A glutamine on a helix of the target, a bacterial DUF507 domain-containing protein, sits cradled by framework and loop residues of the starting nanobody. Nearby lies a nonpolar patch edged with charged side chains. Nothing here has been assayed: structures and effects on binding alike are predictions.

Target sequence: MRLTKEQVEKITRTILDKLKDKELIEFKASEAKVHERMVEVFLTDLRAEDTLDREVEEILKGHSGEIDSQRLDYRKMFNIVKGKLARERGIII

Starting nanobody: QVQLVESGGGLVQAGGSLRLSCAASGFTSDIIAEAWYRQAPGKEREWVAAIIDSDGTTKYADSVKGRFTISRDNAKNTVYLQMNSLKPEDTAVYYCYVFRFRAYWGQGTQVTVSA

Computed backbone of the complex, before any changes:
């Protein structure tokens, strides 16, 4: 995960404050609860891609011998596998 | 269920040709790569050729380069190995390999090249 929870909290706080300044949002619940929900949604998205990356790495780790013997580029294979796996799971990356 | 069915093996004289086929069925999404491996009696399985489906990139072991050609028919989900100028040292069981998020192996087909 490239971002910490604290970094996500700062990013979402900045977004929320800018929406308030432009009068683009009206709170139906406490602002703290709205911010907490924004953090949860953001973290869930980040975890999905991070989980995908780890799964692709595990897949290729289990087949590193074949990739090496076939003289295939590991980074190229990583990108191909990630793209196809994301598409199969409906994950936008 | 996934199935790989090799065919085209047999007995051939040195200098002859054979074409191996591997029909892949049971895949619901794109295959990423295919390869051929071979194993001679008393030896470890060795890689022969590979192809990447997305761009058609092919790779060959030095021992077969210029004599063997790997190719794919996407409509039939079939990979081929055209083997020309066969030598006695090409005698082996040839295995189809398909990669889609994991490895799949065929049962093998015997190729015997007589002097």
């Amino acid at each position: 995960m490239r971002l910490t929870k604290e970094q996500v909290e700062k990013i979402t706080r900045t977004i929320l404050d800018k929406l308030k300044d432009k009068e683009l949002i009206e709170f139906k619940a406490s602002e703290a609860k709205v911010h907490e929900r924004m953090v949860e949604v953001f973290l869930t998205d980040l975890r999905a891609e991070d989980t995908l990356d780890r799964e692709v790495e595990e897949i290729l780790k289990g087949h590193s011998g074949e990739i090496d013997s076939q003289r295939l580029d590991y980074r190229k294979m990583f990108n191909i596998v990630k793209g196809k796996l994301a598409r199969e799971r409906g994950i936008i990356i | 269920q996934v199935q790989l069915v090799e065919s085209g093996g047999g007995l051939v004289q040195a200098g002859g040709s054979l074409r191996l086929s591997c029909a892949a069925s049971g895949f619901t999404s794109d295959i990423i790569a295919e390869a051929w491996y071979r194993q001679a009696p008393g030896k470890e399985r060795e890689w022969v050729a590979a192809i990447i489906d997305s761009d058609g990139t092919t790779k060959y072991a030095d021992s077969v380069k210029g004599r063997f050609t790997i190719s794919r028919d996407n409509a039939k989900n079939t990979v081929y190995l055209q083997m020309n100028s066969l030598k006695p040292e090409d005698t082996a069981v040839y295995y189809c390999y398909v990669f889609r998020f994991r490895a799949y192996w065929g049962q093998g087909t015997q190729v015997t090249v007589s002097a």

Numbering runs sequentially along each chain, not by an antibody scheme. The glutamine is target Q70, met by binder A35, Y37, W47 and A50. Binder I32, F99 and F101 cover the nonpolar patch, while binder D30, D55, D62 and R100 form salt bridges to target K84, K76, R71 and E88, respectively.

Against the target, the F99Y mutant is predicted to perform far worse than the running best, here the starting design. In CDR3, the phenylalanine rests against target I59, L60, H63 and M77. The mutant cannot be placed reliably, perhaps because this largely nonpolar site has little room or use for an added hydroxyl.

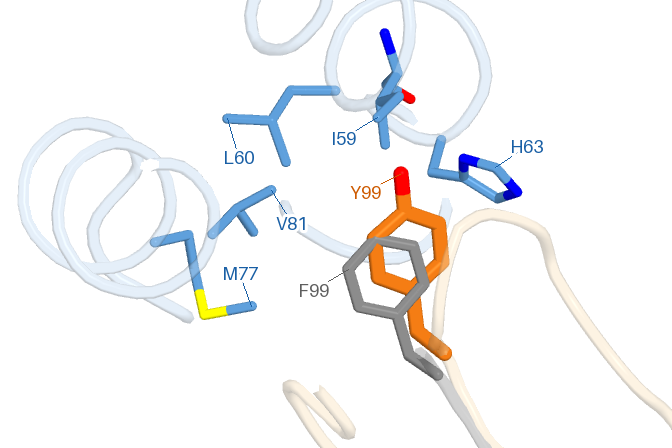
F99Y is overlaid on the earlier pose, with the old side chain gray, the new one orange and target I59, L60, H63, M77 and V81 blue. The close-ups each come from a single predicted structure, whose polar contacts are dashed; the text goes by what most predictions agree on, which may be fewer bonds.

For D55M, the computed verdict on binding is strongly unfavorable. The CDR2 aspartate pairs with target K76, and methionine has no charge to offer. No dependable bound arrangement emerges, which suggests that the salt bridge helps seat the loop.

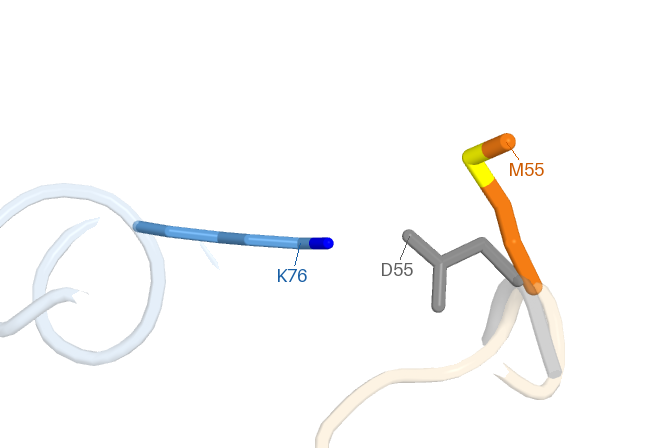
D55M is overlaid on the earlier pose beside target K76.

Together, S29L, I52L and F101W send predicted binding sharply downward. Beforehand, binder S29 grazes target E88, binder I52 lies against target L72 and K76, and binder F101 covers target V81, K84 and L85. The mutant's placement is uncertain, and although tryptophan's bulk is a possible cause, no single replacement can be blamed.

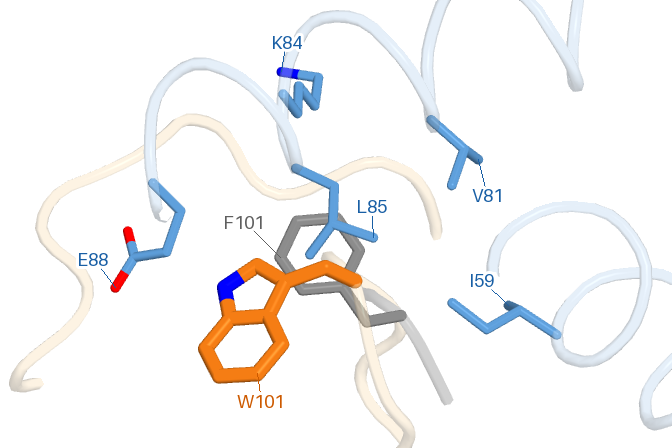
F101W is shown with target I59, V81, K84, L85 and E88.

Here Y97I is examined, and modelled binding is greatly diminished. The tyrosine, at the base of CDR3, leans on target E66. Isoleucine yields no trustworthy complex; a branched, wholly nonpolar side chain may suit this polar neighborhood poorly.

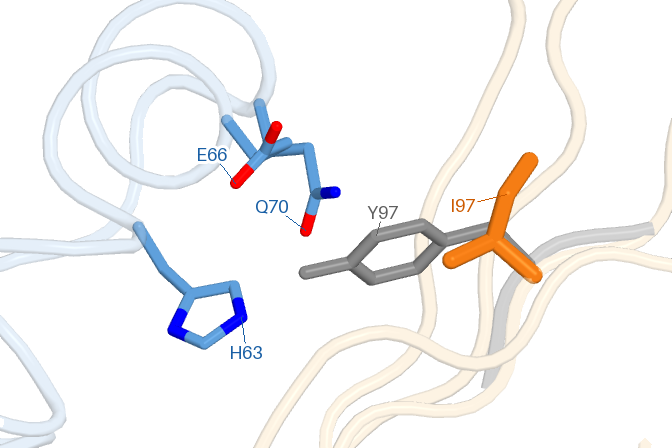
Y97I is set on the earlier pose near target H63, E66 and Q70.

With F99L, F101R and A103G in place, the binder is expected to fall far short of the running best. Both CDR3 rings leave the nonpolar patch, a charge arrives, and the methyl group that brushes target H63 disappears. Any of these could explain why the mutant finds no convincing fit.

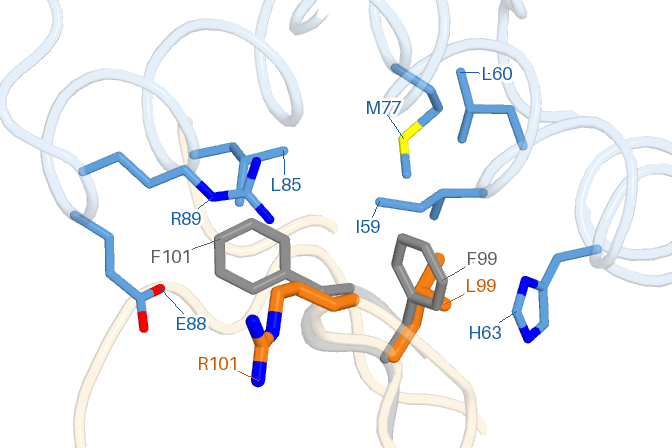
F101R and F99L are set on the earlier pose among target I59, L60, H63, M77, L85, E88 and R89.

The F99S mutant is predicted to perform far worse than the running best. Small, polar serine probably cannot cover target I59, L60 and M77 as the ring does, and the binder's position is left unresolved.

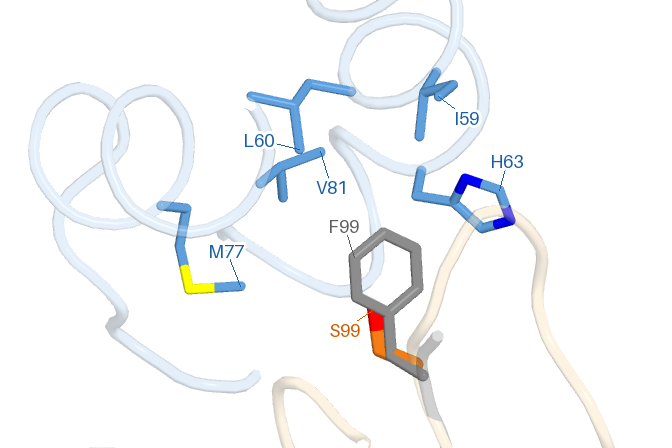
F99S appears on the earlier pose with target I59, L60, H63, M77 and V81.

For A33T, the predicted verdict is favorable, and this mutant becomes the running best. The CDR1 alanine has no lasting contact, whereas threonine just reaches target Q70, L72 and M77, plausibly filling a small gap. Elsewhere, binder F101 gains contact with target I59, and binder A35 loses its packing against target Q70.

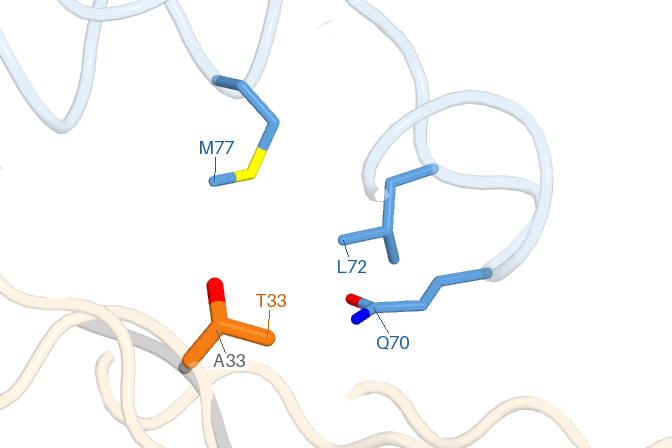
A33T is shown with target Q70, L72 and M77.

Under I32Y, computed binding moves steeply downward. The CDR1 isoleucine spans target I80, V81 and K84; tyrosine gives up I80, and binder F101 loses its hold on target V81 and K84. The larger ring may disturb this shared surface, at a cost that gains elsewhere, including a hydrogen bond from binder Y97 to target E66, do not repay.

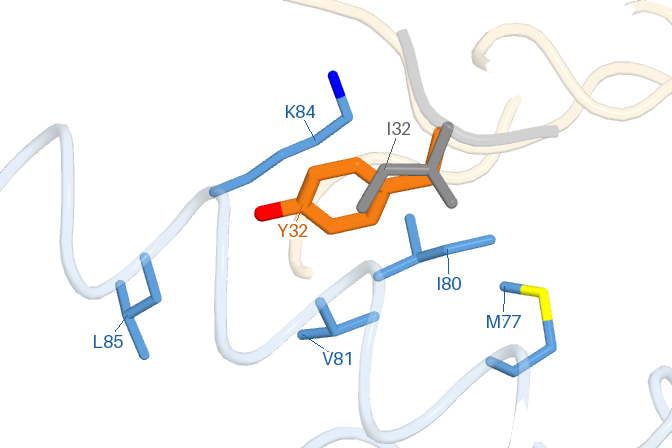
I32Y is shown among target M77, I80, V81, K84 and L85.

Next comes R100D, which enhances predicted binding and is carried forward. Arginine's salt bridge to target E88 goes, and aspartate only skims target K84. That lysine trades its salt bridge with binder D30 for hydrogen bonds to binder S29 and the D30 backbone. Target M77 now meets binder T33 instead of F99, and binder I32 parts from target V81. The benefit may lie in this rearrangement, though the contacts do not settle it.

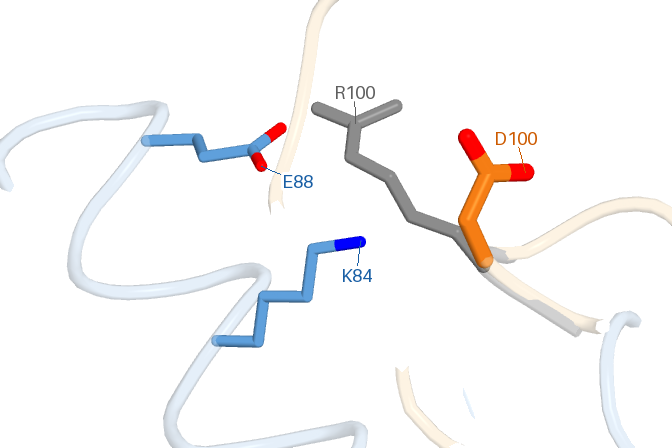
R100D is shown with target K84 and E88.

With G56S in place, the binder matches the running best in predicted binding, so glycine stays. Neither residue at this CDR2 position keeps in touch with the target, which probably explains the indifference.

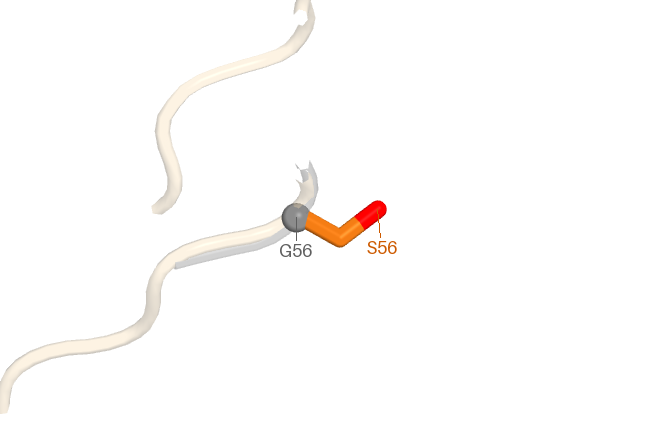
G56S is shown with no target residue near enough to draw.

The K59W mutant is modelled to perform worse than the running best. The CDR2 lysine lightly touches target Q70, R71 and L72; tryptophan lies against L72 and hydrogen-bonds to the Q70 backbone. Packing grows elsewhere too, but binder T57 loses its hydrogen bond to target K76 and binder A35 its contact with target Q70. These losses may outweigh the added surface.

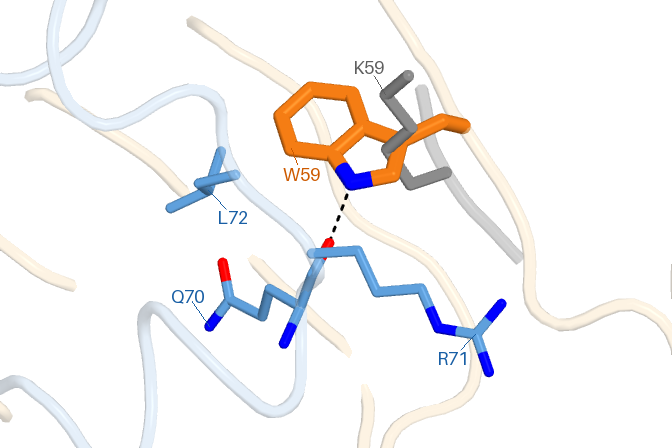
K59W is shown beside target Q70, R71 and L72.

For F99P, the computed verdict is strongly unfavorable. Proline removes the aromatic ring lying on target I59 and H63 and constrains the CDR3 backbone. Either change could account for the lack of a credible complex.

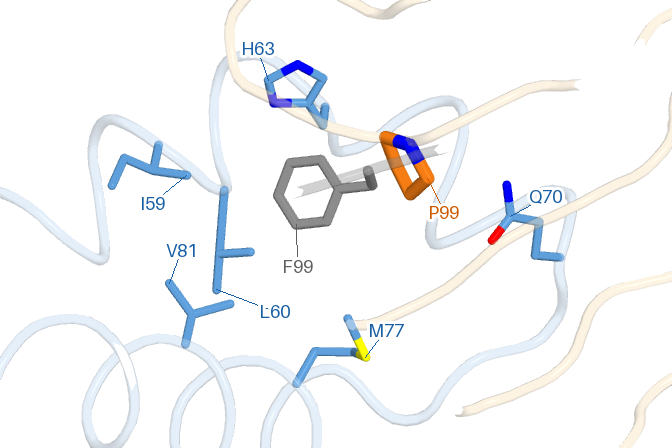
F99P is overlaid on the earlier pose near target I59, L60, H63, Q70, M77 and V81.

D100N moves predicted binding in neither direction, and aspartate is retained. Both side chains merely graze target K84, suggesting that negative charge is not essential here. Binder F99 picks up target V81, while binder A35 slips from target Q70.

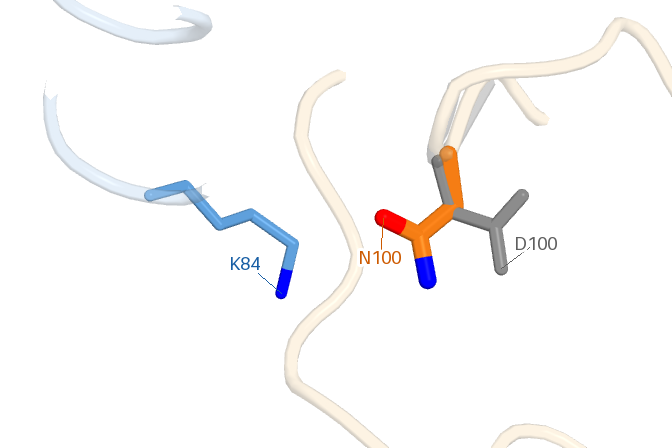
D100N is shown beside target K84.

When Y97N is examined, expected binding is about unchanged, and tyrosine stays. Packing against target E66 gives way to a hydrogen bond with target Q70, and binder F99 regains target M77. Set beside the isoleucine result, this suggests that a polar contact can stand in for the ring.

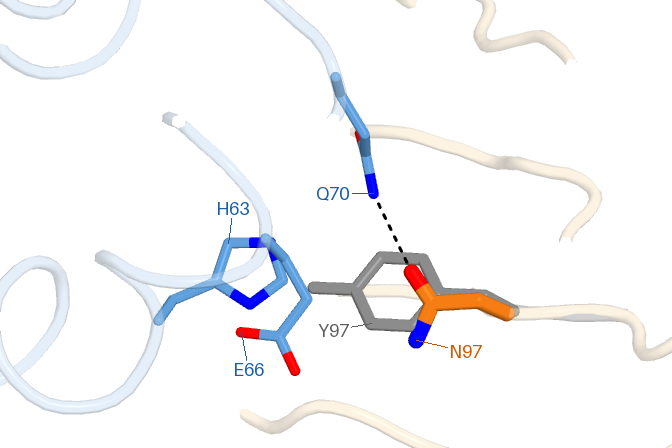
Y97N is shown with target H63, E66 and Q70.

With S29T, I52M and Y97W, the binder is predicted to underperform the running best by a wide margin. Methionine adds contact with target M77, and tryptophan with target I67 and Q70. However, the hydrogen bonds from binder position 29 to target K84 and from binder T57 to target K76 vanish. Bulk may again be displacing polar contacts, although the replacements cannot be judged separately.

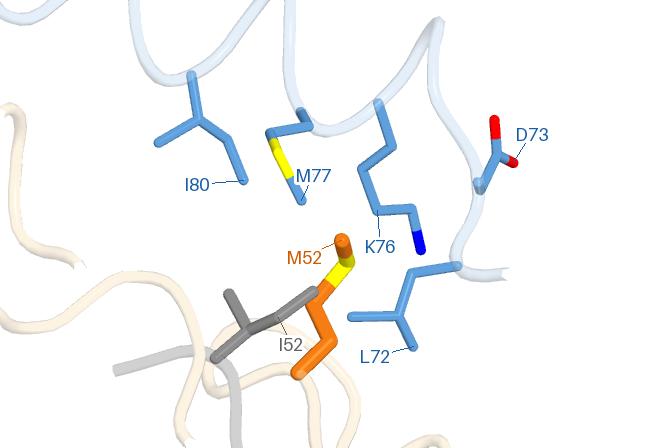
I52M is shown among target L72, D73, K76, M77 and I80.

The mutant combining D55V, F101Y and A103Y is computed to perform far worse than the running best. Binder Y101 adds hydrogen bonds to target K84, E88 and the L85 backbone, and binder Y103 settles against target G62 and H63. Yet target K76 loses its salt bridge to binder D55, along with its contacts to binder I52 and T57. In light of D55M, abandoning that lysine is a plausible cause.

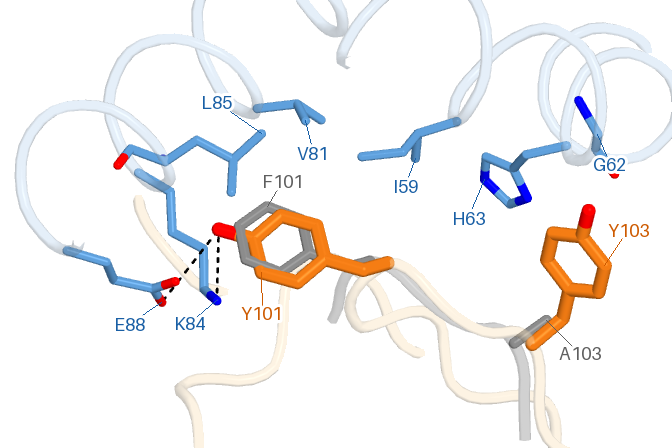
F101Y and A103Y are shown with target I59, G62, H63, V81, K84, L85 and E88.

Together, D53V, T57S and F101A move predicted binding upward, giving a new running best. Binder position 53 has no steady contact before or after, serine gives up threonine's hydrogen bond to target K76, and alanine keeps only target I59 from the ring's broad footprint. Meanwhile binder I32 gains target I80 and V81, and binder F99 recovers target M77, though the binder's D30 backbone releases target K84. Less bulk may let these neighbors seat better, but no replacement earns the credit alone.

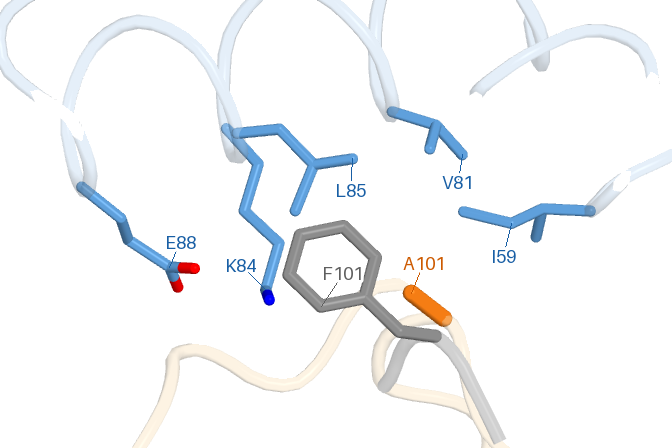
F101A is shown with target I59, V81, K84, L85 and E88.

For F99R, the predicted direction of binding is sharply downward. A flexible, charged side chain replaces the ring against target I59, H63 and M77, and no reliable placement results. Burying a charge there is probably costly.

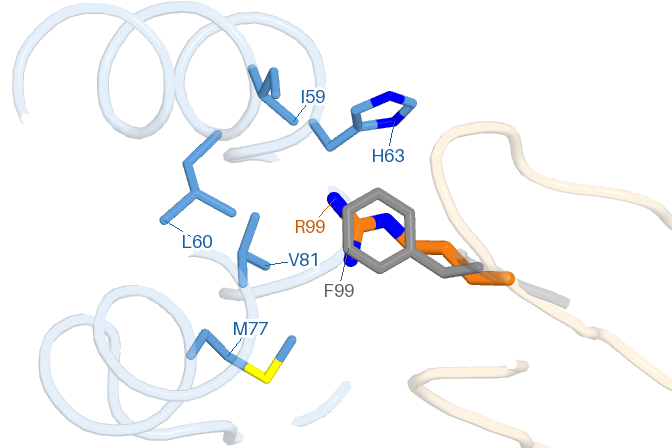
F99R is set on the earlier pose with target I59, L60, H63, M77 and V81.

The best design overall carries A33T, D53V, T57S, R100D and F101A. It is predicted to bind far better than the start, through a confidently modelled interface.

Final sequence: QVQLVESGGGLVQAGGSLRLSCAASGFTSDIITEAWYRQAPGKEREWVAAIIVSDGSTKYADSVKGRFTISRDNAKNTVYLQMNSLKPEDTAVYYCYVFDARAYWGQGTQVTVSA

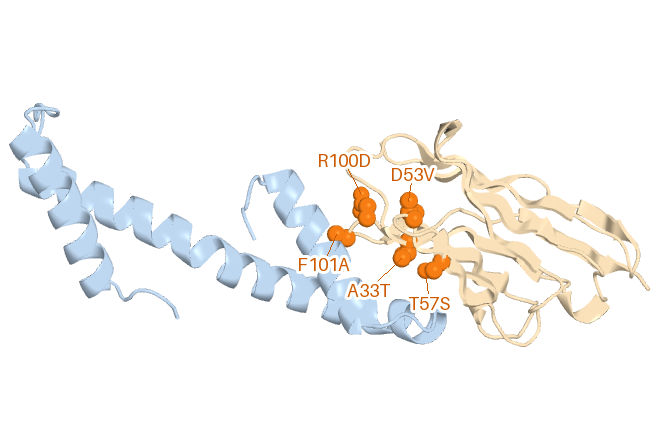
The whole final complex shows the target in pale blue and the binder in pale orange, with side chains that differ from the start as orange spheres.

The predictions favor a binder with phenylalanine at 99 against target I59, H63 and M77, isoleucine at 32 against target I80, V81 and K84, and aspartate at 55 opposite target K76. They prefer threonine to alanine at 33, and accept tyrosine or asparagine at 97 and aspartate or asparagine at 100. Binder S29 hydrogen-bonds to target K84, and alanine suffices at 101, at least alongside binder V53 and S57. The framework's Y37, W47 and D62 hold the target stretch from S69 to R71, though no mutant tests them.

The same predictions argue against replacing binder F99, removing the charge at 55, or placing isoleucine at 97, tyrosine at 32 or tryptophan at 59. On this target, extra contacts from larger side chains are a poor guide to predicted binding.